# Minibinder recognition of an L,D-TPase catalytic domain-containing protein

The target is an L,D-TPase catalytic domain-containing protein from Actinomycetes.

Target sequence: MLHVYVSITAQHLWECSGENLLMDSAVTTGASGFDPDYATPTGTFAISRMTRDTELVGHDRHGSWDDHVAYWMPFDDGDVGFHDASWQTFPFGTDGYLQNGSHGCVHMPTDAIAHLYKDVEVGTRVTVR

Starting binder sequence: RHVPYTDSPPLEAALAFIQLLAEGDEPASEEYRQSFAGFLRTYPLTPEERRIARARYRAYAER

The predicted pose of the binder on its target:
Amino acid sequence: MLHVYVSITAQHLWECSGENLLMDSAVTTGASGFDPDYATPTGTFAISRMTRDTELVGHDRHGSWDDHVAYWMPFDDGDVGFHDASWQTFPFGTDGYLQNGSHGCVHMPTDAIAHLYKDVEVGTRVTVR
Amino acid sequence: RHVPYTDSPPLEAALAFIQLLAEGDEPASEEYRQSFAGFLRTYPLTPEERRIARARYRAYAER
């Protein structure tokens, strides 16, 4: 059974299938150092949808966004998920996420999320810690 | 067939994964054991690094 693990402190993701590690990747999670409300939710979830070429649109007290992503896989009530972030200018896997991370989503390098998208399905377990 | 999209040192990645598996609110599961076994076999760890990682996991998972 597939299971995706995300460590916020390590800014890292692992994808496992039983006793097989399929991939691992640096990531960037929510900018909890900028606004605690941007912290990526912790817990165990499941991928609820999988789409390609999606517009992610939102707004809050800090501004608005409208981001095109090649891959979108939400796992937290449809508001937080995995997506690529071609606009991200700092390295994945660093503490740069604290001030400059996402609004809560897990940003992935495009080649990493393309791999993940090919492997997983709706219902794949996701653990964030 | 494992594909890494990272520059993280192998032992540091192992310790981070162990900490992730150990810190949950749910009891240690067969699924977590399987995931760790796959990681341990696949990640490019030296024999010493693999021994350290296994000992650390055992200390957390068997409480």

All structures and outcomes described here are computed predictions, and none has been checked by experiment.

## The loops beside target His12 and Arg129

Ser8→Met + Gly24→Asp in the binder gives a large predicted gain. Ser8 only grazes target His12, whereas the longer methionine rests against it. The new aspartate forms a salt bridge with target Arg129, which glycine hardly reaches. Either mutation could be responsible, and both enter the parent sequence, the best design so far.

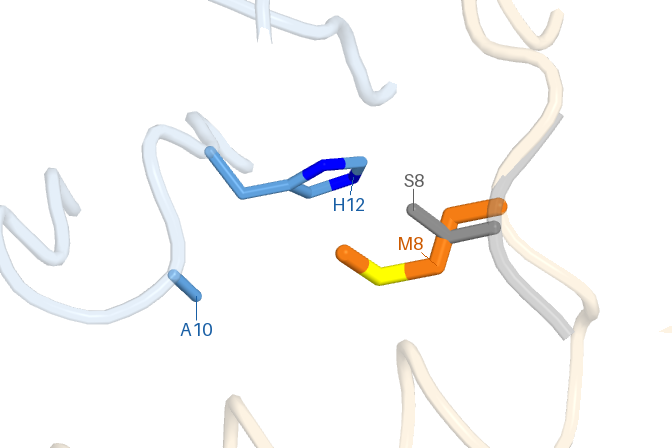
Ser8→Met beside target Ala10 and His12, with the old side chain gray, the new one orange and target residues blue. Only one of the repeated predictions is pictured each time, with dashes for its possible hydrogen bonds; only those that persist from model to model count as bonds in the text.

The reversal Asp24→Gly ranks higher still and is kept. Binder position 24 gives up its salt bridge, but target Arg129 gains one with binder Glu26 and a hydrogen bond to the backbone of binder Leu21. The aspartate may have been competing with these partners. Met8, now the only difference from the start, accounts for the net gain.

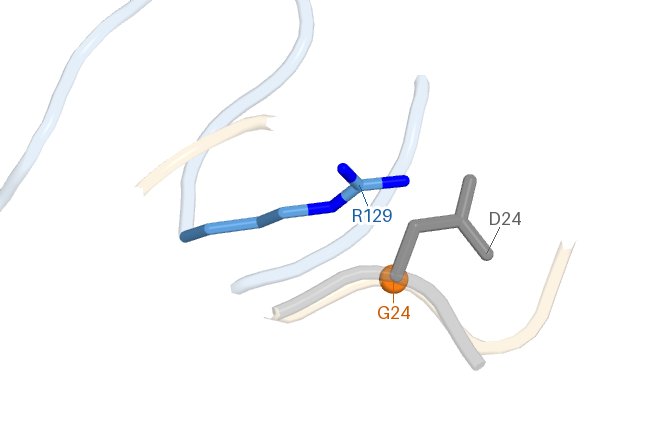
Asp24→Gly beside target Arg129.

## The surface around target Trp14 and Leu21

Phe39→Leu + Thr42→Ala is predicted to be beneficial. Leucine keeps the phenylalanine's contacts with target Trp14 and Leu21, and alanine settles against that same Leu21, which threonine only brushes. Smaller nonpolar side chains may let the second helix sit more snugly, though their separate contributions are unknown. Both are carried forward.

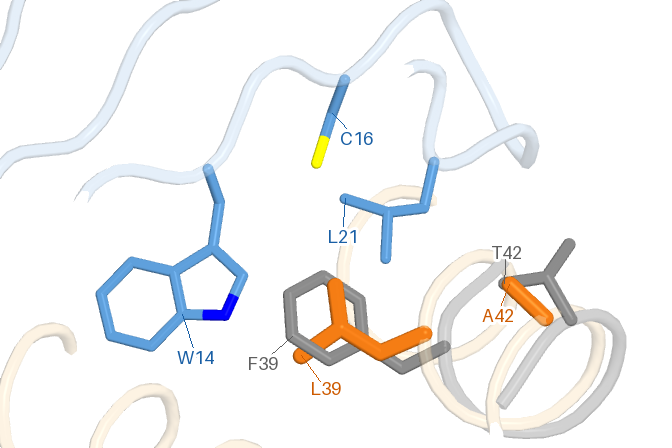
Phe39→Leu + Thr42→Ala with target Trp14, Cys16 and Leu21.

With Val3→Leu + Leu39→Tyr, predicted affinity falls sharply, and the parent sequence stands. Position 3 keeps its contacts, but Tyr39 leaves target Trp14 and reaches target Cys16, Gly18 and Glu19. Binder Tyr32 and Ser35 lose hydrogen bonds to target Arg129 and Tyr5, respectively. The bulky phenol may displace the helix, although Leu3 could also contribute.

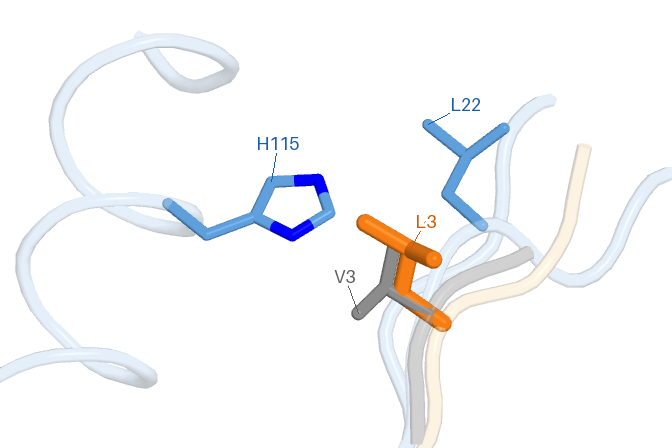
Val3→Leu with target Leu22 and His115.

## The paired strand and its flanking loops

Val3→His + Ala13→Glu scores far below the parent sequence. His3 preserves the backbone pairing with target Leu22 and Asp24, while Glu13 replaces a lightly touching methyl group with a negative charge near target Asp24. Binder Tyr5 also loses its hydrogen bonds to target Ser25 and Ala26. Charge repulsion is a plausible cause, but it is not tested alone.

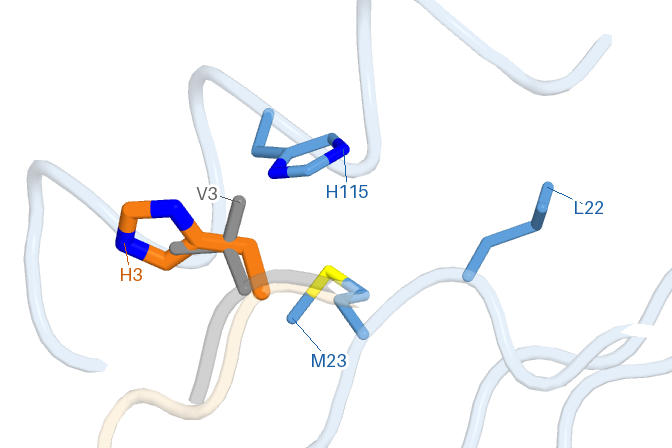
Val3→His with target Leu22, Met23 and His115.

Tyr5→Arg + Met8→Gln brings a predicted loss. Binder Tyr5 lies against target Met23, Ser25, Asp111, Ala112 and His115, hydrogen-bonds to that histidine, and pairs its backbone with target Asp24 and Ala26. Arginine retains almost none of this. Binder His2 loses its contacts and Gln8 is away from target His12, suggesting that the whole segment loosens.

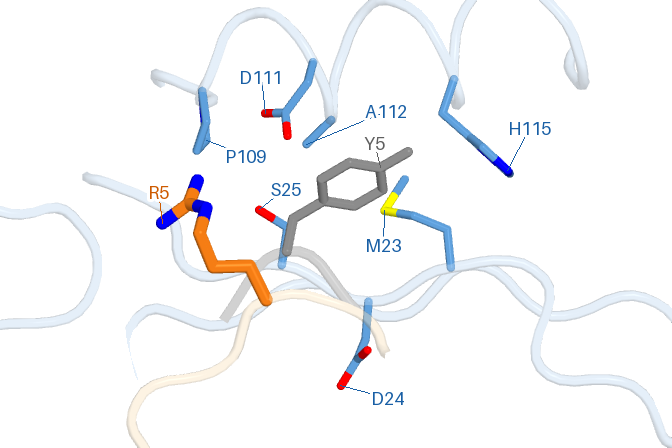
Tyr5→Arg among target Met23, Asp24, Ser25, Asp111, Ala112 and His115.

Met8→Gln alone is predicted to be neutral, and Met8 stays. Glutamine now lies against target His12 as methionine does, so reach may matter more here than hydrophobicity. The result also points to Arg5 as the source of the preceding loss.

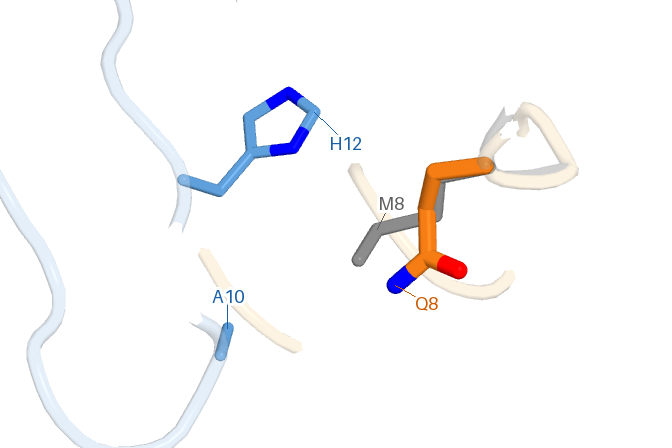
Met8→Gln beside target Ala10 and His12.

## Polar contacts at target Asp24 and Arg129

His2→Ile + Glu26→Asp ranks much lower. Isoleucine still touches target Leu21 and Met23 but cannot supply histidine's hydrogen bond to target Asp24. Aspartate, one methylene shorter than glutamate, loses the salt bridge to target Arg129, and the backbone bond from binder Leu21 to that arginine also disappears. Either site could explain the decline.

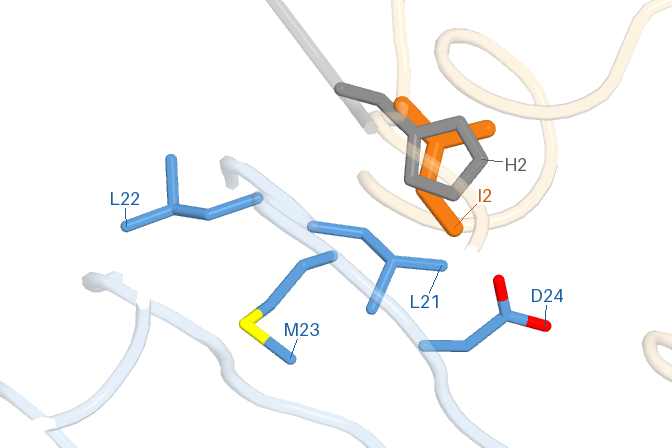
His2→Ile along target Leu21, Leu22, Met23 and Asp24.

Predicted affinity falls with Leu21→Phe + Glu23→Pro in the binder. Phenylalanine leans on target Arg129, while proline loses glutamate's faint contact with it. The arginine gains a salt bridge to binder Asp25 but loses binder Glu26 and the backbone hydrogen bonds from positions 20 and 21. The larger ring or the rigid proline may distort the end of the first helix.

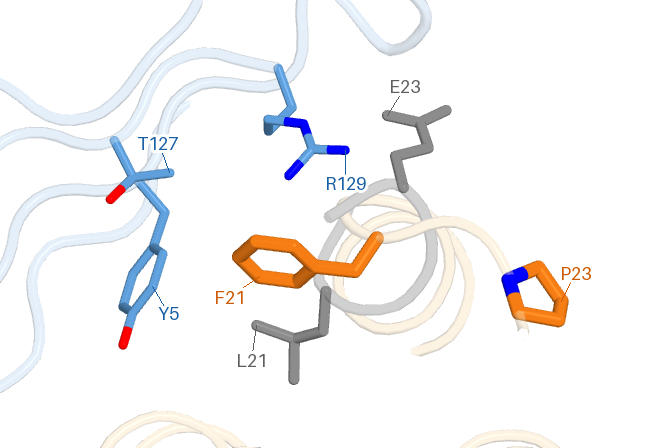
Leu21→Phe + Glu23→Pro near target Tyr5, Thr127 and Arg129.

Tyr43→Phe causes a large predicted loss. The ring still lies against target Leu21 and Asp24, but the hydrogen bonds to target Trp14 and Asp24 vanish. Binder Leu39 also loses touch with Trp14, and binder Leu21 and Glu26 release target Arg129. Because only a hydroxyl is removed, its bonds appear to help position the wider interface.

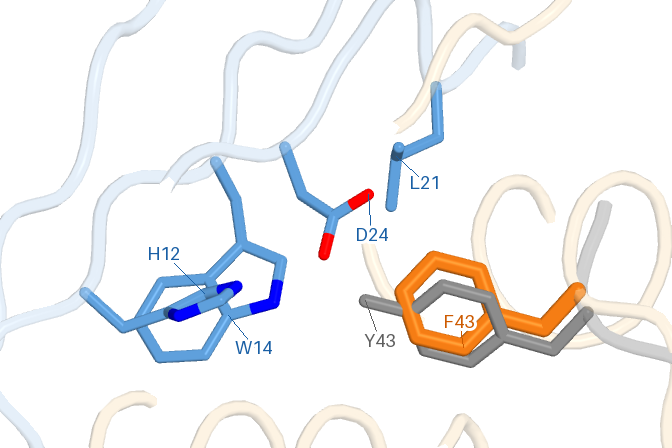
Tyr43→Phe with target His12, Trp14, Leu21 and Asp24.

## Side chains along the binder's strand and helices

Tyr5→Leu + Tyr32→Asp is predicted to be deleterious. Leu5 keeps much of the tyrosine's packing but loses target His115 and the backbone pairing with target Ala26. Asp32 still touches target Tyr5 and hydrogen-bonds to it in place of target Arg129. The cost cannot be divided between the two mutations.

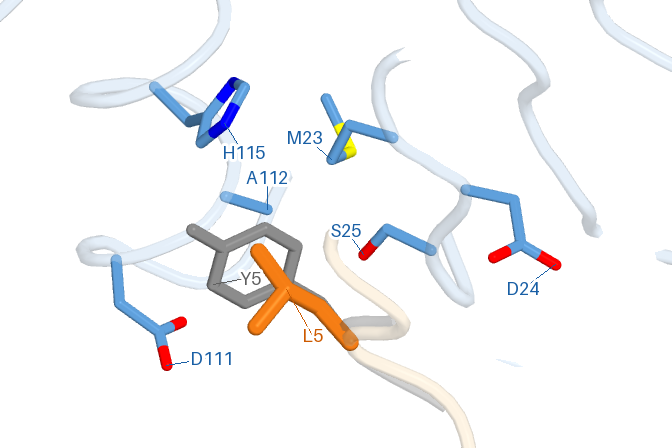
Tyr5→Leu among target Met23, Ser25, Asp111, Ala112 and His115.

Arg33→Tyr + Leu39→Ile scores about level with the parent sequence and is not adopted. Isoleucine covers target Trp14 and Leu21 as leucine does. Tyr33 gives up the salt bridge to target Glu19, and binder Ala37 also loses contact there. Unless opposing effects cancel, that bridge is dispensable and either aliphatic residue suits position 39.

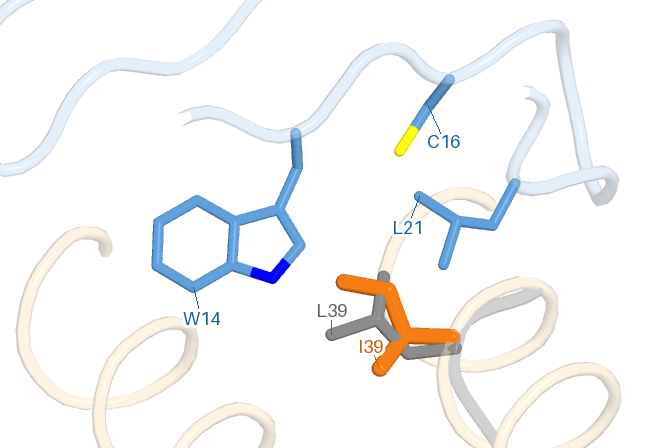
Leu39→Ile with target Trp14, Cys16 and Leu21.

His2→Met leaves predicted affinity essentially unchanged, so His2 remains. Methionine loses the hydrogen bond to target Asp24 but adds target Leu22 to the existing contacts with target Leu21 and Met23, perhaps in compensation. That bond is therefore replaceable, which shifts suspicion for the His2→Ile + Glu26→Asp loss toward Asp26 or isoleucine's branched shape.

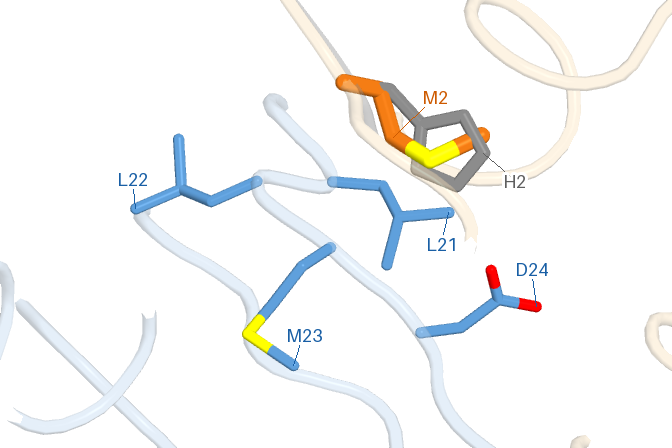
His2→Met along target Leu21, Leu22, Met23 and Asp24.

The variant Ala13→Ser + Leu21→Phe ranks lower. Serine turns a glancing contact with target Trp14 into a hydrogen bond, but Phe21 makes no lasting contact. Target Arg129 loses its hydrogen bonds to binder Tyr32 and the backbone at position 21. Both variants containing Phe21 score below the parent sequence, which implicates the ring without clearing serine.

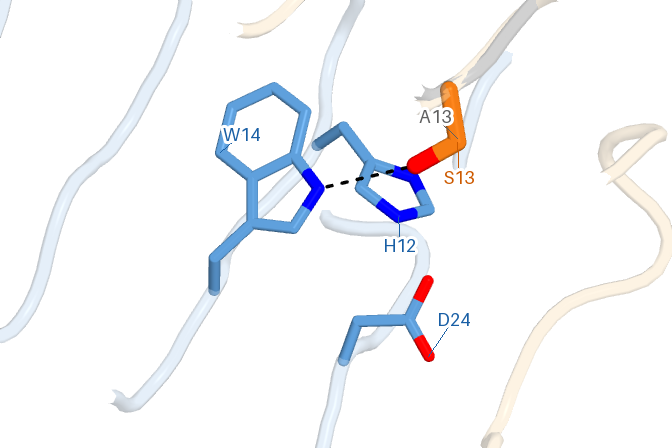
Ala13→Ser near target His12, Trp14 and Asp24.

Thr6→Gly is predicted to be neutral and is not retained. Threonine's contacts with target His12 and Ser25 give way to a light touch on target Ala26, and binder Tyr5 loses its backbone bond to Ser25. These contacts apparently contribute little.

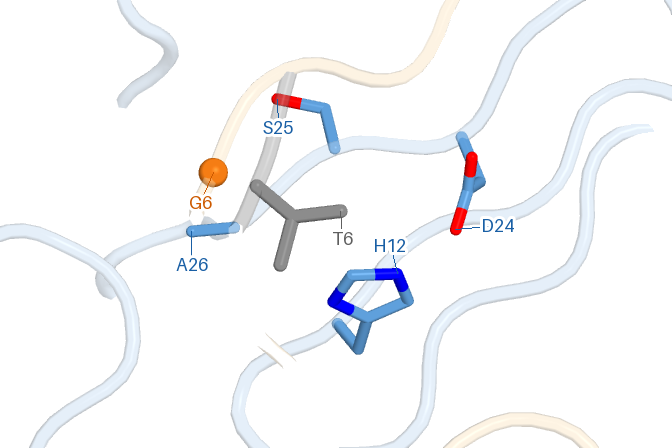
Thr6→Gly with target His12, Asp24, Ser25 and Ala26.

A predicted loss follows Tyr5→Leu + Tyr60→Phe. Leu5 again lacks the contact with target His115 and the pairing with target Ala26, while position 60 has no persistent target contact in either form. The repeated pattern makes Leu5 the likelier cause, although Phe60 could affect the binder's fold.

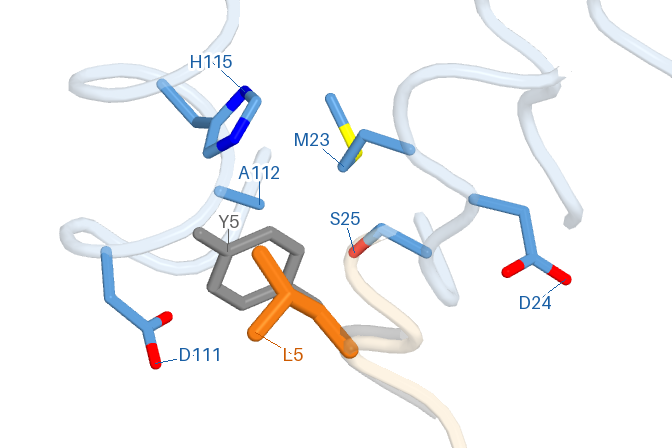
Tyr5→Leu with target Met23, Asp24, Ser25, Asp111, Ala112 and His115.

Ala37→Asn ranks about the same as the parent sequence, which keeps Ala37. Asparagine maintains the contact with target Glu19 and adds a hydrogen bond. That bond may do little more than replace those both groups would make with water.

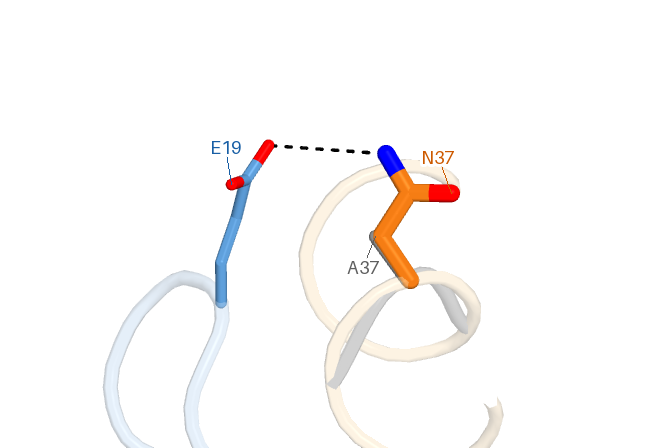
Ala37→Asn beside target Glu19.

## The interface as a whole

The best design carries Ser8→Met + Phe39→Leu + Thr42→Ala. It ranks far above the start, and its interface is predicted with confidence.

Final binder sequence: RHVPYTDMPPLEAALAFIQLLAEGDEPASEEYRQSFAGLLRAYPLTPEERRIARARYRAYAER

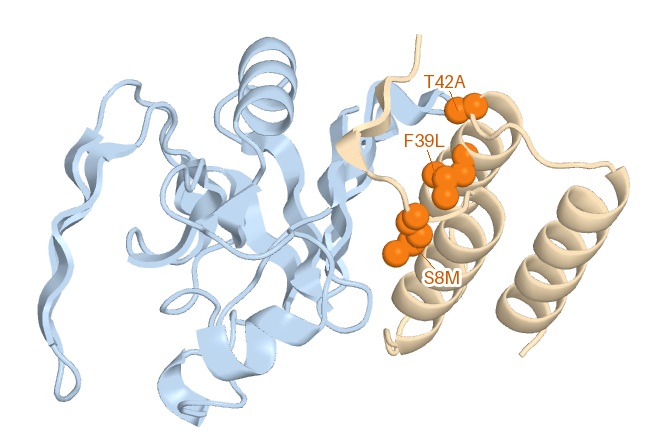
The final complex, with the target pale blue, the binder pale orange and side chains that differ from the start as orange spheres.

The predictions favor a binder strand paired with target Leu22, Asp24 and Ala26, with tyrosine at binder position 5 reaching target His115. They also favor tyrosine at position 43, where it hydrogen-bonds to target Trp14 and Asp24 and where the evidence for a single chemical group is clearest. Position 8 does best with a side chain long enough to lie against target His12, such as methionine or glutamine. Leucine or isoleucine at 39, together with alanine at 42, suits the nonpolar surface of target Trp14 and Leu21.

Around target Arg129, the favored arrangement combines binder Glu26, Gly24 and backbone hydrogen bonds from Leu20 and Leu21, though much of this evidence comes from paired mutations. Binder positions 2, 6, 33 and 37 each tolerate at least one substitution.

The predictions disfavor phenylalanine at binder position 43, aspartate at 24, and arginine or leucine at 5. Less certainly, they argue against tyrosine at 39, phenylalanine at 21, a shorter acid at 26, larger residues at 3, and a negative charge at 13 next to target Asp24.